# Editing a nanobody against UPF0235 protein HOI02_11615

The target is UPF0235 protein HOI02_11615 from a Rhodospirillaceae bacterium: MGGNAPFSSHKSGVRLSVRLTPKARQAGVYGLALGADGAAYVKAGVSAPAEDGKANRALIKLLARALNLPASSMTIATGAAARHKSIQIVGDVAEIKKRLELFCGELEHE

The starting nanobody, numbered sequentially along its chain: EVQLVESGGGVVQPGGSLRLSCVASRIDVSSNWMAWYRQTPGNQRDWLATIFGRGIKFYADSVKGRFTVSRDNAKNTVYLQMNSLRPEDTALYYCRDQNDGYWGQGTLVTVSS

Co-folded model of the target and the binder:
């Protein structure tokens, strides 16, 4: 199986692939990258440390602001203890995908 | 049903060039992450290039500088321009929709003297 777009439909929403850097000097969404297999993900950093879910909660707040979607619609679906994570975003699939396409199109790539 | 139809494969000498085409139906290439892969017998399909958004492009290291992905949104078509072809580029080449995972049937490229 080759690479995938950084987001896809899943259940009652959309799954988004993210690589998170905890304890970053500057919090924010840094851009898009592809792995060697062509799988795409969003790069992000938060100033919070990795321990006790602090970085994960900060990531959700960051994404909610960036996507203009409620933080309550987002959960860590996989990779809670890993830097590579998937985020489940519950809601109108078509609207969420539209926001993600616009968001990803504005990011730096590489 | 979604269809991806590749064409443009053939036999070419080392150092030659080919342009592959992928015509899509029932998906919009301008709205999707469209990619090219290749496969040699007995191996997994290798990712080569992806195009999405406003024409943002990514390439595998093995083809960077030699291959160029592009598209024509009016024709709903994705292209792969392959230059400086080598015998190791001999493979079955596939177009793929990376959003939902649809594959084409492939077009054969043979690089041989």
């Amino acid at each position: 199986m080759g690479g995938n777009a950084p987001f896809s439909s899943h259940k009652s929403g959309v799954r988004l692939s993210v690589r998170l850097t905890p304890k970053a000097r500057q919090a924010g969404v840094y851009g898009l990258a592809l792995g060697a297999d062509g799988a795409a993900y969003v790069k992000a950093g938060v100033s919070a440390p990795a321990e006790d879910g602090k970085a994960n909660r900060a990531l959700i707040k960051l994404l909610a602001r960036a996507l203009n979607l409620p933080a309550s619609s987002m959960t860590i679906a996989t990779g809670a203890a890993a830097r590579h994570k998937s985020i489940q975003i519950v809601g109108d699939v078509a609207e969420i995908k539209k926001r993600l396409e616009l968001f990803c199109g504005e990011l730096e790539h590489e | 049903e979604v269809q991806l139809v590749e064409s443009g494969g053939g036999v070419v000498q080392p150092g030659g060039s080919l342009r592959l085409s992928c015509v899509a139906s029932r998906i919009d290439v301008s709205s999707n992450w469209m990619a090219w892969y290749r496969q040699t017998p007995g191996n997994q399909r290798d990712w080569l290039a992806t195009i999405f958004g406003r024409g943002i492009k990514f390439y595998a290291d093995s083809v960077k500088g030699r291959f160029t992905v592009s598209r024509d949104n009016a024709k709903n078509t994705v292209y792969l321009q392959m230059n400086s072809l080598r015998p190791e580029d001999t493979a079955l080449y596939y177009c793929r929709d990376q959003n939902d995972g649809y594959w084409g049937q492939g077009t054969l490229v043979t690089v041989s003297s």

Every structure and every effect on binding here is computed, not measured.

## Phe52 to Ile, Phe58 to His, Arg96 to Gln

The binder's Phe52 and Phe58 lie in CDR2 and Arg96 in CDR3, with contacts unknown because the starting design has no reliable pose. How does predicted binding shift, if at all, with these edits?

It shifts downward, and the starting design remains the current lead. The pose is still uncertain, so contacts offer no explanation.

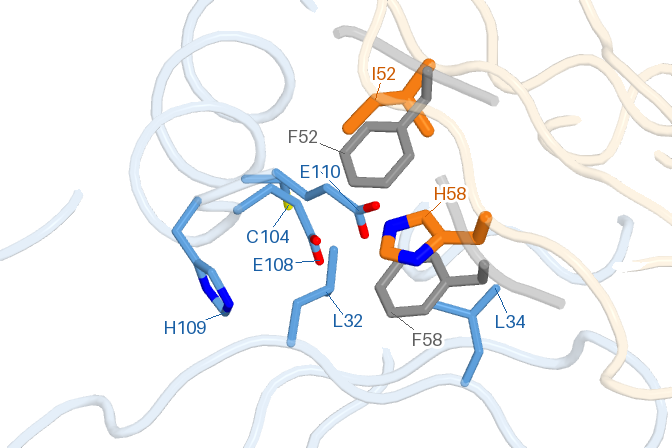
Phe58 to His and Phe52 to Ile near target Leu32, Leu34 and His109, with old side chains gray, new ones orange and target residues blue. The close-ups each come from a single predicted structure, whose polar contacts are dashed; the text counts only contacts that most of the models share.

## Phe58 to Ile

This edit alone trades a CDR2 ring, its partners still unknown, for a branched side chain. Keep or toss?

Toss; predicted binding worsens. No dependable pose emerges, though the result suggests that hydrophobicity alone is not enough here.

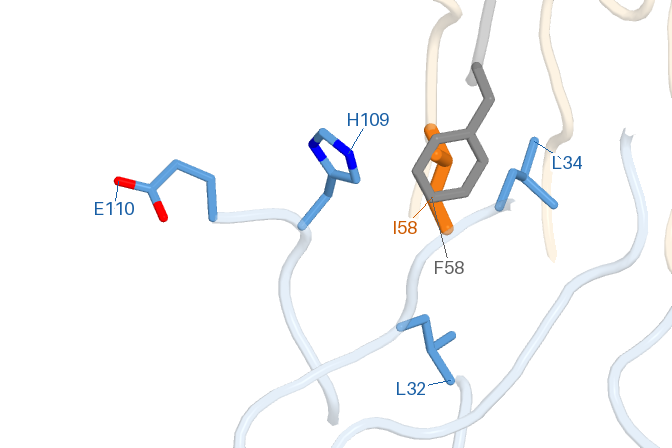
Phe58 to Ile beside target Leu32, Leu34, His109 and Glu110.

## Trp33 to Phe

Trp33, in CDR1, also has no established contacts. Does a smaller ring leave predicted binding intact?

Yes, and it improves it greatly, making this the current lead. A credible pose appears, with Phe33 against target Ala5, Pro6 and Leu32. This nonpolar patch probably accommodates a phenyl ring better than the bulkier indole.

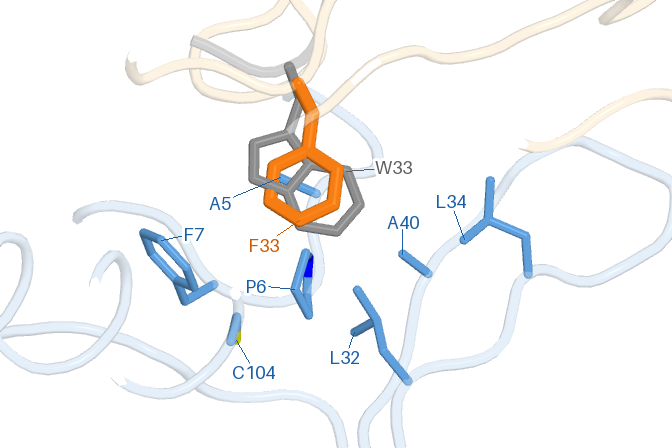
Trp33 to Phe among target Ala5, Pro6, Phe7 and Leu32.

## Gly55 to Ser, Ile56 to Lys, Lys57 to Leu

In CDR2, Gly55 has no lasting contact, Ile56 rests on target His109, and Lys57 grazes it. Would these edits make the binder better?

Probably, yes: predicted binding rises sharply, and this becomes the current lead. Lys56 packs against target Gly105 and His109 and hydrogen-bonds to the backbone of Gly105 and Leu107, while Ser55 and Leu57 only brush His109. The binder's Asn99 gains target Ala5, and Phe58 loses target Glu110. The new hydrogen bonds are a plausible cause, but this design cannot separate the edits.

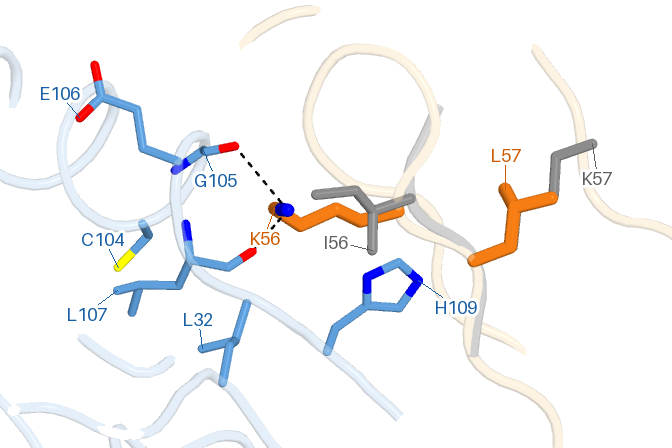
Ile56 to Lys and Lys57 to Leu near target Gly105, Leu107 and His109.

## Ser31 to Ala, Phe52 to Ile, Asp100 to Leu

Phe52 lies against the target helix at Glu101, Cys104 and Gly105. Ser31 in CDR1 skims target Glu101, and Asp100 in CDR3 skims target Gly3 and Lys97. How do these edits change affinity?

They are predicted to lower it greatly, leaving no reliable pose. Losing the ring on the helix is a reasonable suspect, although any of the edits could contribute.

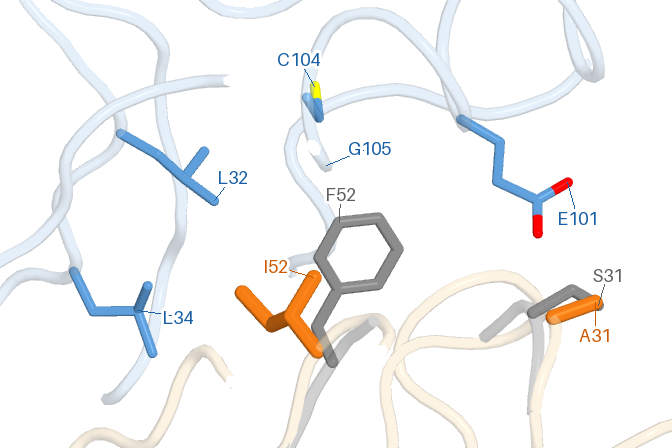
Phe52 to Ile and Ser31 to Ala, laid onto the earlier pose near target Glu101, Cys104 and Gly105.

## Phe33 to Trp, Thr50 to Asn, Phe58 to Leu

Phe33 covers target Ala5, Pro6 and Leu32. In CDR2, Thr50 meets target Leu34, and Phe58 meets Leu32, Leu34 and His109. What do these edits do to binding?

They weaken predicted binding severely, and the pose becomes uncertain. All three alter contacts with the target's strand leucines. Restoring Trp33 probably hurts, given the earlier gain from replacing it.

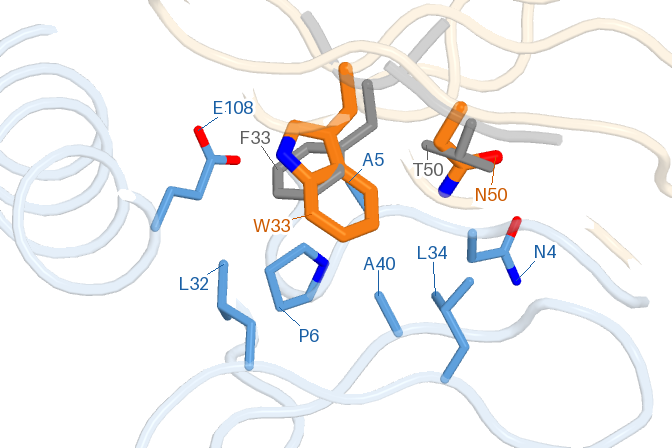
Phe33 to Trp and Thr50 to Asn near target Ala5, Pro6, Leu32 and Leu34.

## Ser31 to Lys, Phe52 to Leu, Arg96 to Leu

Ser31 grazes target Glu101, Phe52 sits on the target helix, and Arg96 packs against target Gly3. Which way, if any, does predicted binding shift?

It shifts far downward. Lys31 and Leu96 find no stable partners, Leu52 only brushes target Leu32 and Cys104, and Phe33 loses target Leu32. Thinner packing probably explains the drop, with no single edit isolated.

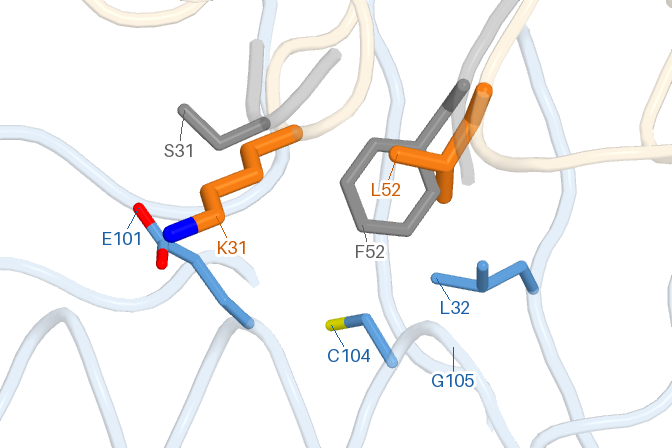
Phe52 to Leu and Ser31 to Lys near target Leu32, Glu101 and Cys104.

## Phe33 to Val

Valine would replace the ring that spans target Ala5, Pro6 and Leu32. Keep or toss, binding-wise?

Toss; predicted binding worsens greatly. Val33 reaches only Ala5, and the pose shifts. New contacts form elsewhere, but the binder's Trp47 loses target Asp37, Thr50 loses target Leu34, and Lys56 loses its bond to target Gly105. Valine seems too small for this site, and tryptophan too large.

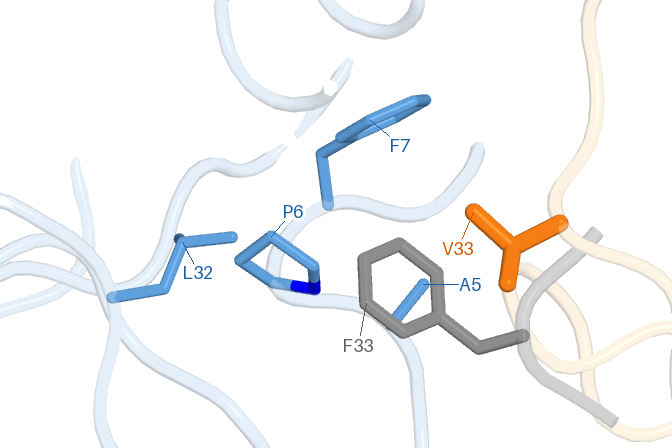
Phe33 to Val beside target Ala5, Pro6, Phe7 and Leu32.

## Gln98 to Val

Gln98, in CDR3, packs against target Asn4 and Ala5, pairs with them backbone to backbone, and hydrogen-bonds to the backbone of target Gly38. Does valine leave predicted binding intact?

No, it impairs it badly. Val98 keeps the packing but none of those hydrogen bonds. Ser31 gains a bond to target Glu101, while Phe33 and Phe58 lose target Leu32. Glutamine's long polar side chain probably steadies the arrangement.

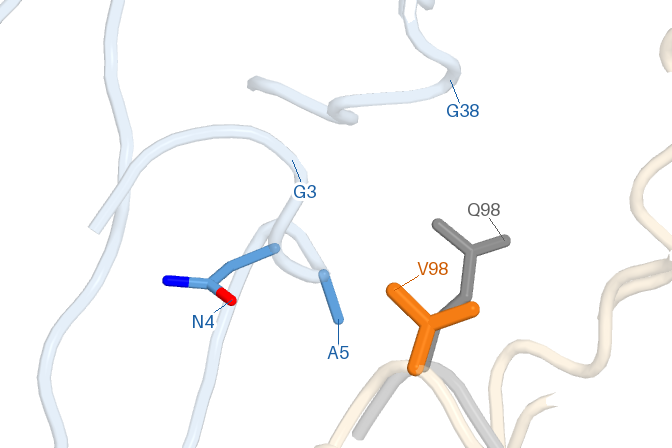
Gln98 to Val beside target Asn4, Ala5 and Gly38.

## Ser30 to Tyr, Ser31 to Gly, Arg96 to Met

Both CDR1 serines lightly touch target Glu101, and Arg96 rests on target Gly3. Would these edits make the binder better?

Probably, yes: predicted binding improves, and this becomes the current lead. Tyr30 grazes target Glu101, Gly31 grazes Phe7 and Glu101, and Met96 grazes Gly3 and Asn4. Phe58 loses target Leu32. These faint contacts do not explain the gain.

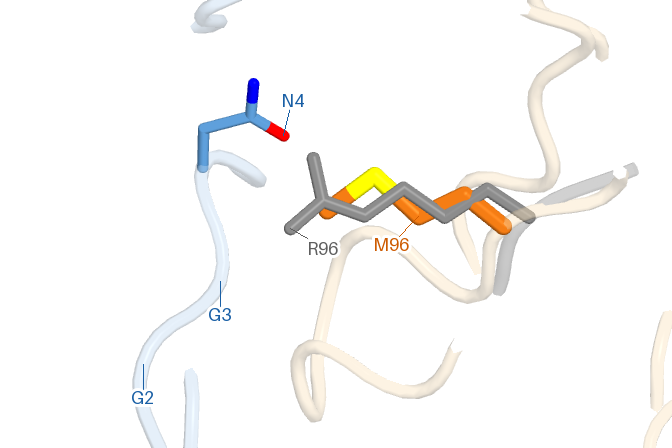
Arg96 to Met beside target Gly2, Gly3 and Asn4.

## Asn99 to Tyr

Asn99, in CDR3, packs against target Ala5 and hydrogen-bonds to the backbone of target Phe7. How does tyrosine change affinity?

It probably lowers it, according to the prediction. Tyr99 lies against target Phe7 and Lys97 instead, and that packing apparently fails to repay the lost hydrogen bond.

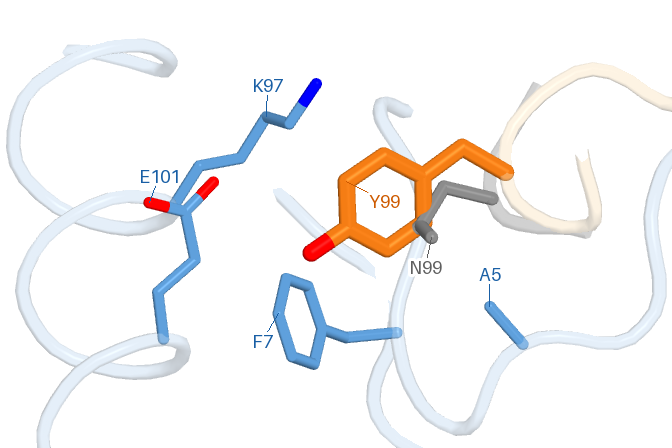
Asn99 to Tyr near target Ala5, Phe7 and Lys97.

## Lys56 to Ser, Gln98 to Tyr, Gly101 to Tyr

Lys56 bonds to the target backbone at Gly105 and Leu107, and Gln98 to target Asn4, Ala5 and Gly38. The binder's Gly101, in CDR3, skims target Gly2 and Gly3. What do these edits do to binding?

They weaken predicted binding greatly, and no trustworthy pose remains. Replacing two hydrogen-bonding anchors at once is a likely cause, though added bulk at position 101 may also matter.

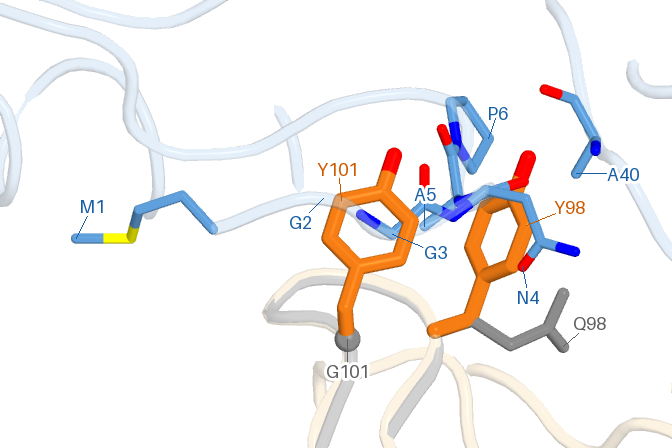
Gln98 to Tyr and Gly101 to Tyr, laid onto the earlier pose near target Gly2, Gly3, Asn4 and Ala5.

## Tyr30 to Lys, Phe52 to His, Asp100 to Gln

Tyr30 brushes target Glu101, Phe52 packs against target Glu101 and Cys104, and Asp100 brushes target Met1 through Gly3. How does predicted binding shift, if at all?

It shifts steeply downward, with the pose unresolved. Histidine may be too small and polar to stand in for Phe52, but the other edits cannot be cleared.

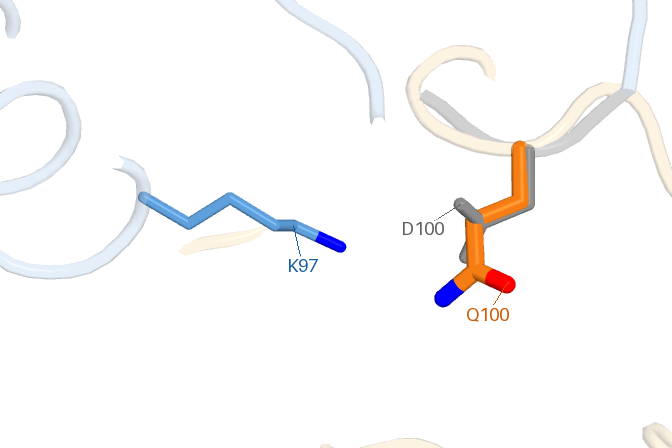
Asp100 to Gln, laid onto the earlier pose near target Lys97.

## Lys56 to Ile

Besides its bonds to the target backbone, Lys56 packs against target Leu32, Gly105 and His109. Isoleucine here: keep or toss?

Toss; predicted binding worsens greatly. Ile56 retains all that packing but cannot make the hydrogen bonds. The binder's Tyr37 and Gln98 also lose bonds to target Asp37 and Asn4, respectively, and Thr50 loses target Leu34. This isolates the value of lysine, whose amine probably suits exposed carbonyls at the end of the target helix.

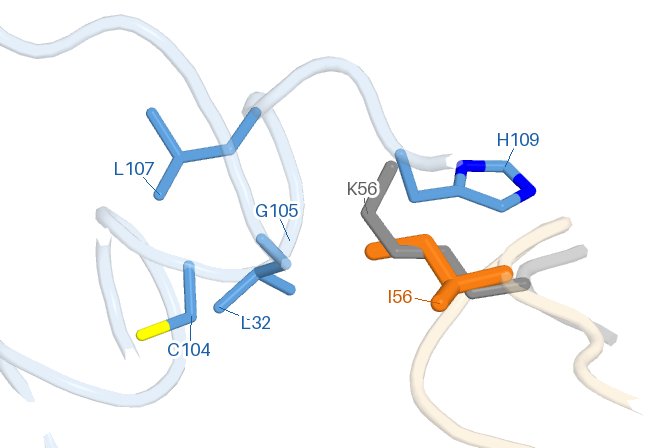
Lys56 to Ile near target Leu32, Gly105, Leu107 and His109.

## Lys56 to Pro

Proline would replace the same lysine, bonded to target Gly105 and Leu107. Does it leave predicted binding intact?

No, it impairs it severely, leaving the pose in doubt. Like isoleucine, proline lacks the amine, and it may also distort CDR2.

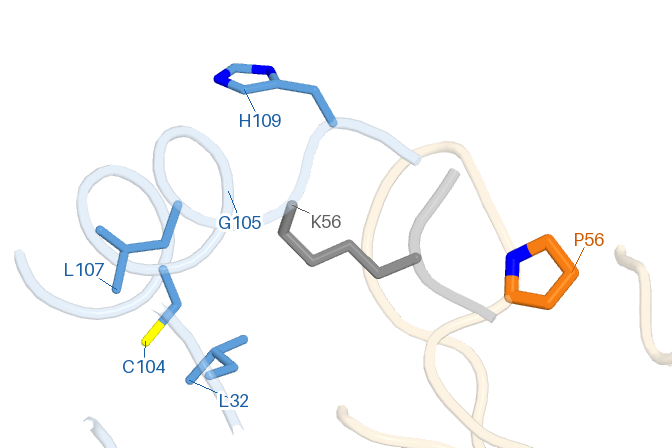
Lys56 to Pro near target Gly105, Leu107 and His109.

## Thr50 to Ile, Phe52 to Leu, Asp100 to Ser

Thr50 contacts target Leu34, Phe52 contacts target Glu101 and Cys104, and Asp100 skims the target's N-terminus. Would these edits make the binder better?

Probably not; predicted binding looks far worse, with no dependable pose. Every design replacing Phe52 has fared worse, which suggests its ring matters, though it is never changed alone.

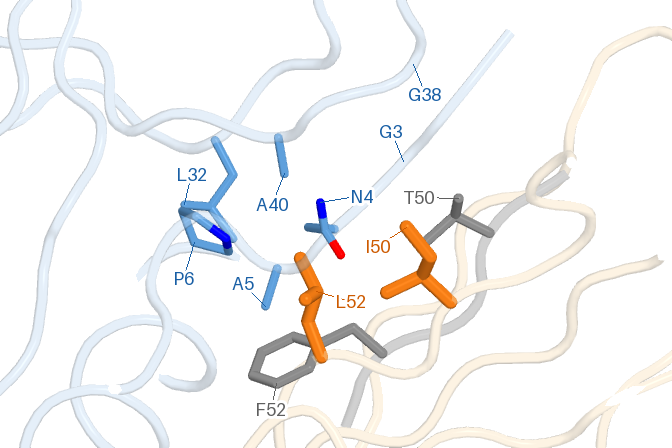
Phe52 to Leu and Thr50 to Ile, with target Ala5, Pro6 and Leu32.

## Tyr30 to Leu, Met96 to Leu, Gln98 to His

Tyr30 grazes target Glu101, Met96 grazes target Gly3 and Asn4, and Gln98 bonds to target Asn4, Ala5 and Gly38. How do these edits change affinity?

They are predicted to lower it sharply, and the pose becomes unreliable. Histidine may not reproduce glutamine's bonding geometry, although the leucines could share the blame.

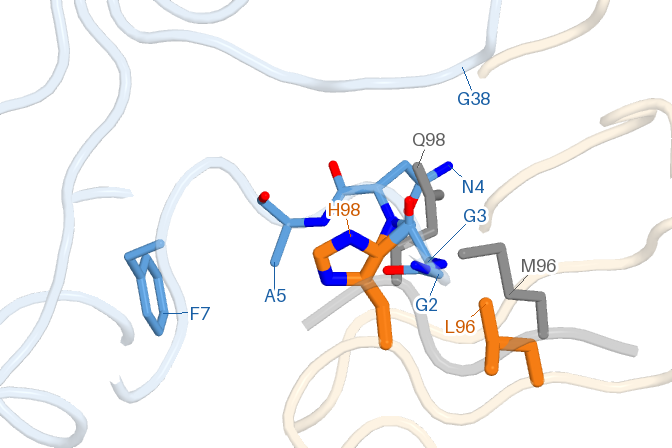
Gln98 to His and Met96 to Leu near target Gly3, Asn4, Ala5 and Gly38.

## The final design

The best design carries Tyr30, Gly31, Phe33, Ser55, Lys56, Leu57 and Met96. It has a confident modelled interface and is predicted to bind far better than the starting design.

Its sequence: EVQLVESGGGVVQPGGSLRLSCVASRIDVYGNFMAWYRQTPGNQRDWLATIFGRSKLFYADSVKGRFTVSRDNAKNTVYLQMNSLRPEDTALYYCMDQNDGYWGQGTLVTVSS

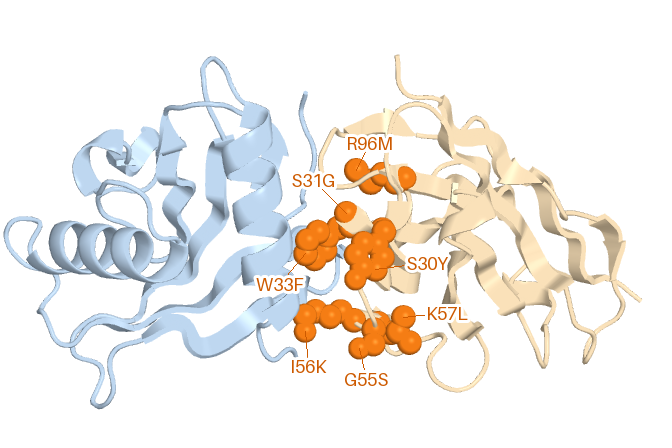
The final complex, with the target pale blue, the binder pale orange and changed side chains as orange spheres.

## What this target wants

The predictions favor a nonpolar center flanked by hydrogen bonds to the target backbone. Single edits support four binder positions. Position 33 needs a mid-sized ring, phenylalanine, over target Ala5, Pro6 and Leu32. Position 56 needs a long hydrogen-bond donor, lysine, reaching target Gly105 and Leu107. Positions 98 and 99 favor the amides glutamine and asparagine along the target's N-terminal stretch.

With less direct evidence, the predictions favor keeping the binder's Phe52 on the target helix, and Thr50 and Phe58 on target Leu34. Framework Tyr37 bonds to target Asn4 and Asp37, and Trp47 packs against target Leu34, Asp37 and Gly38, but neither is tested.

The predictions argue against enlarging or shrinking Phe33, replacing the CDR2 rings, and trading the polar anchors for side chains that only pack.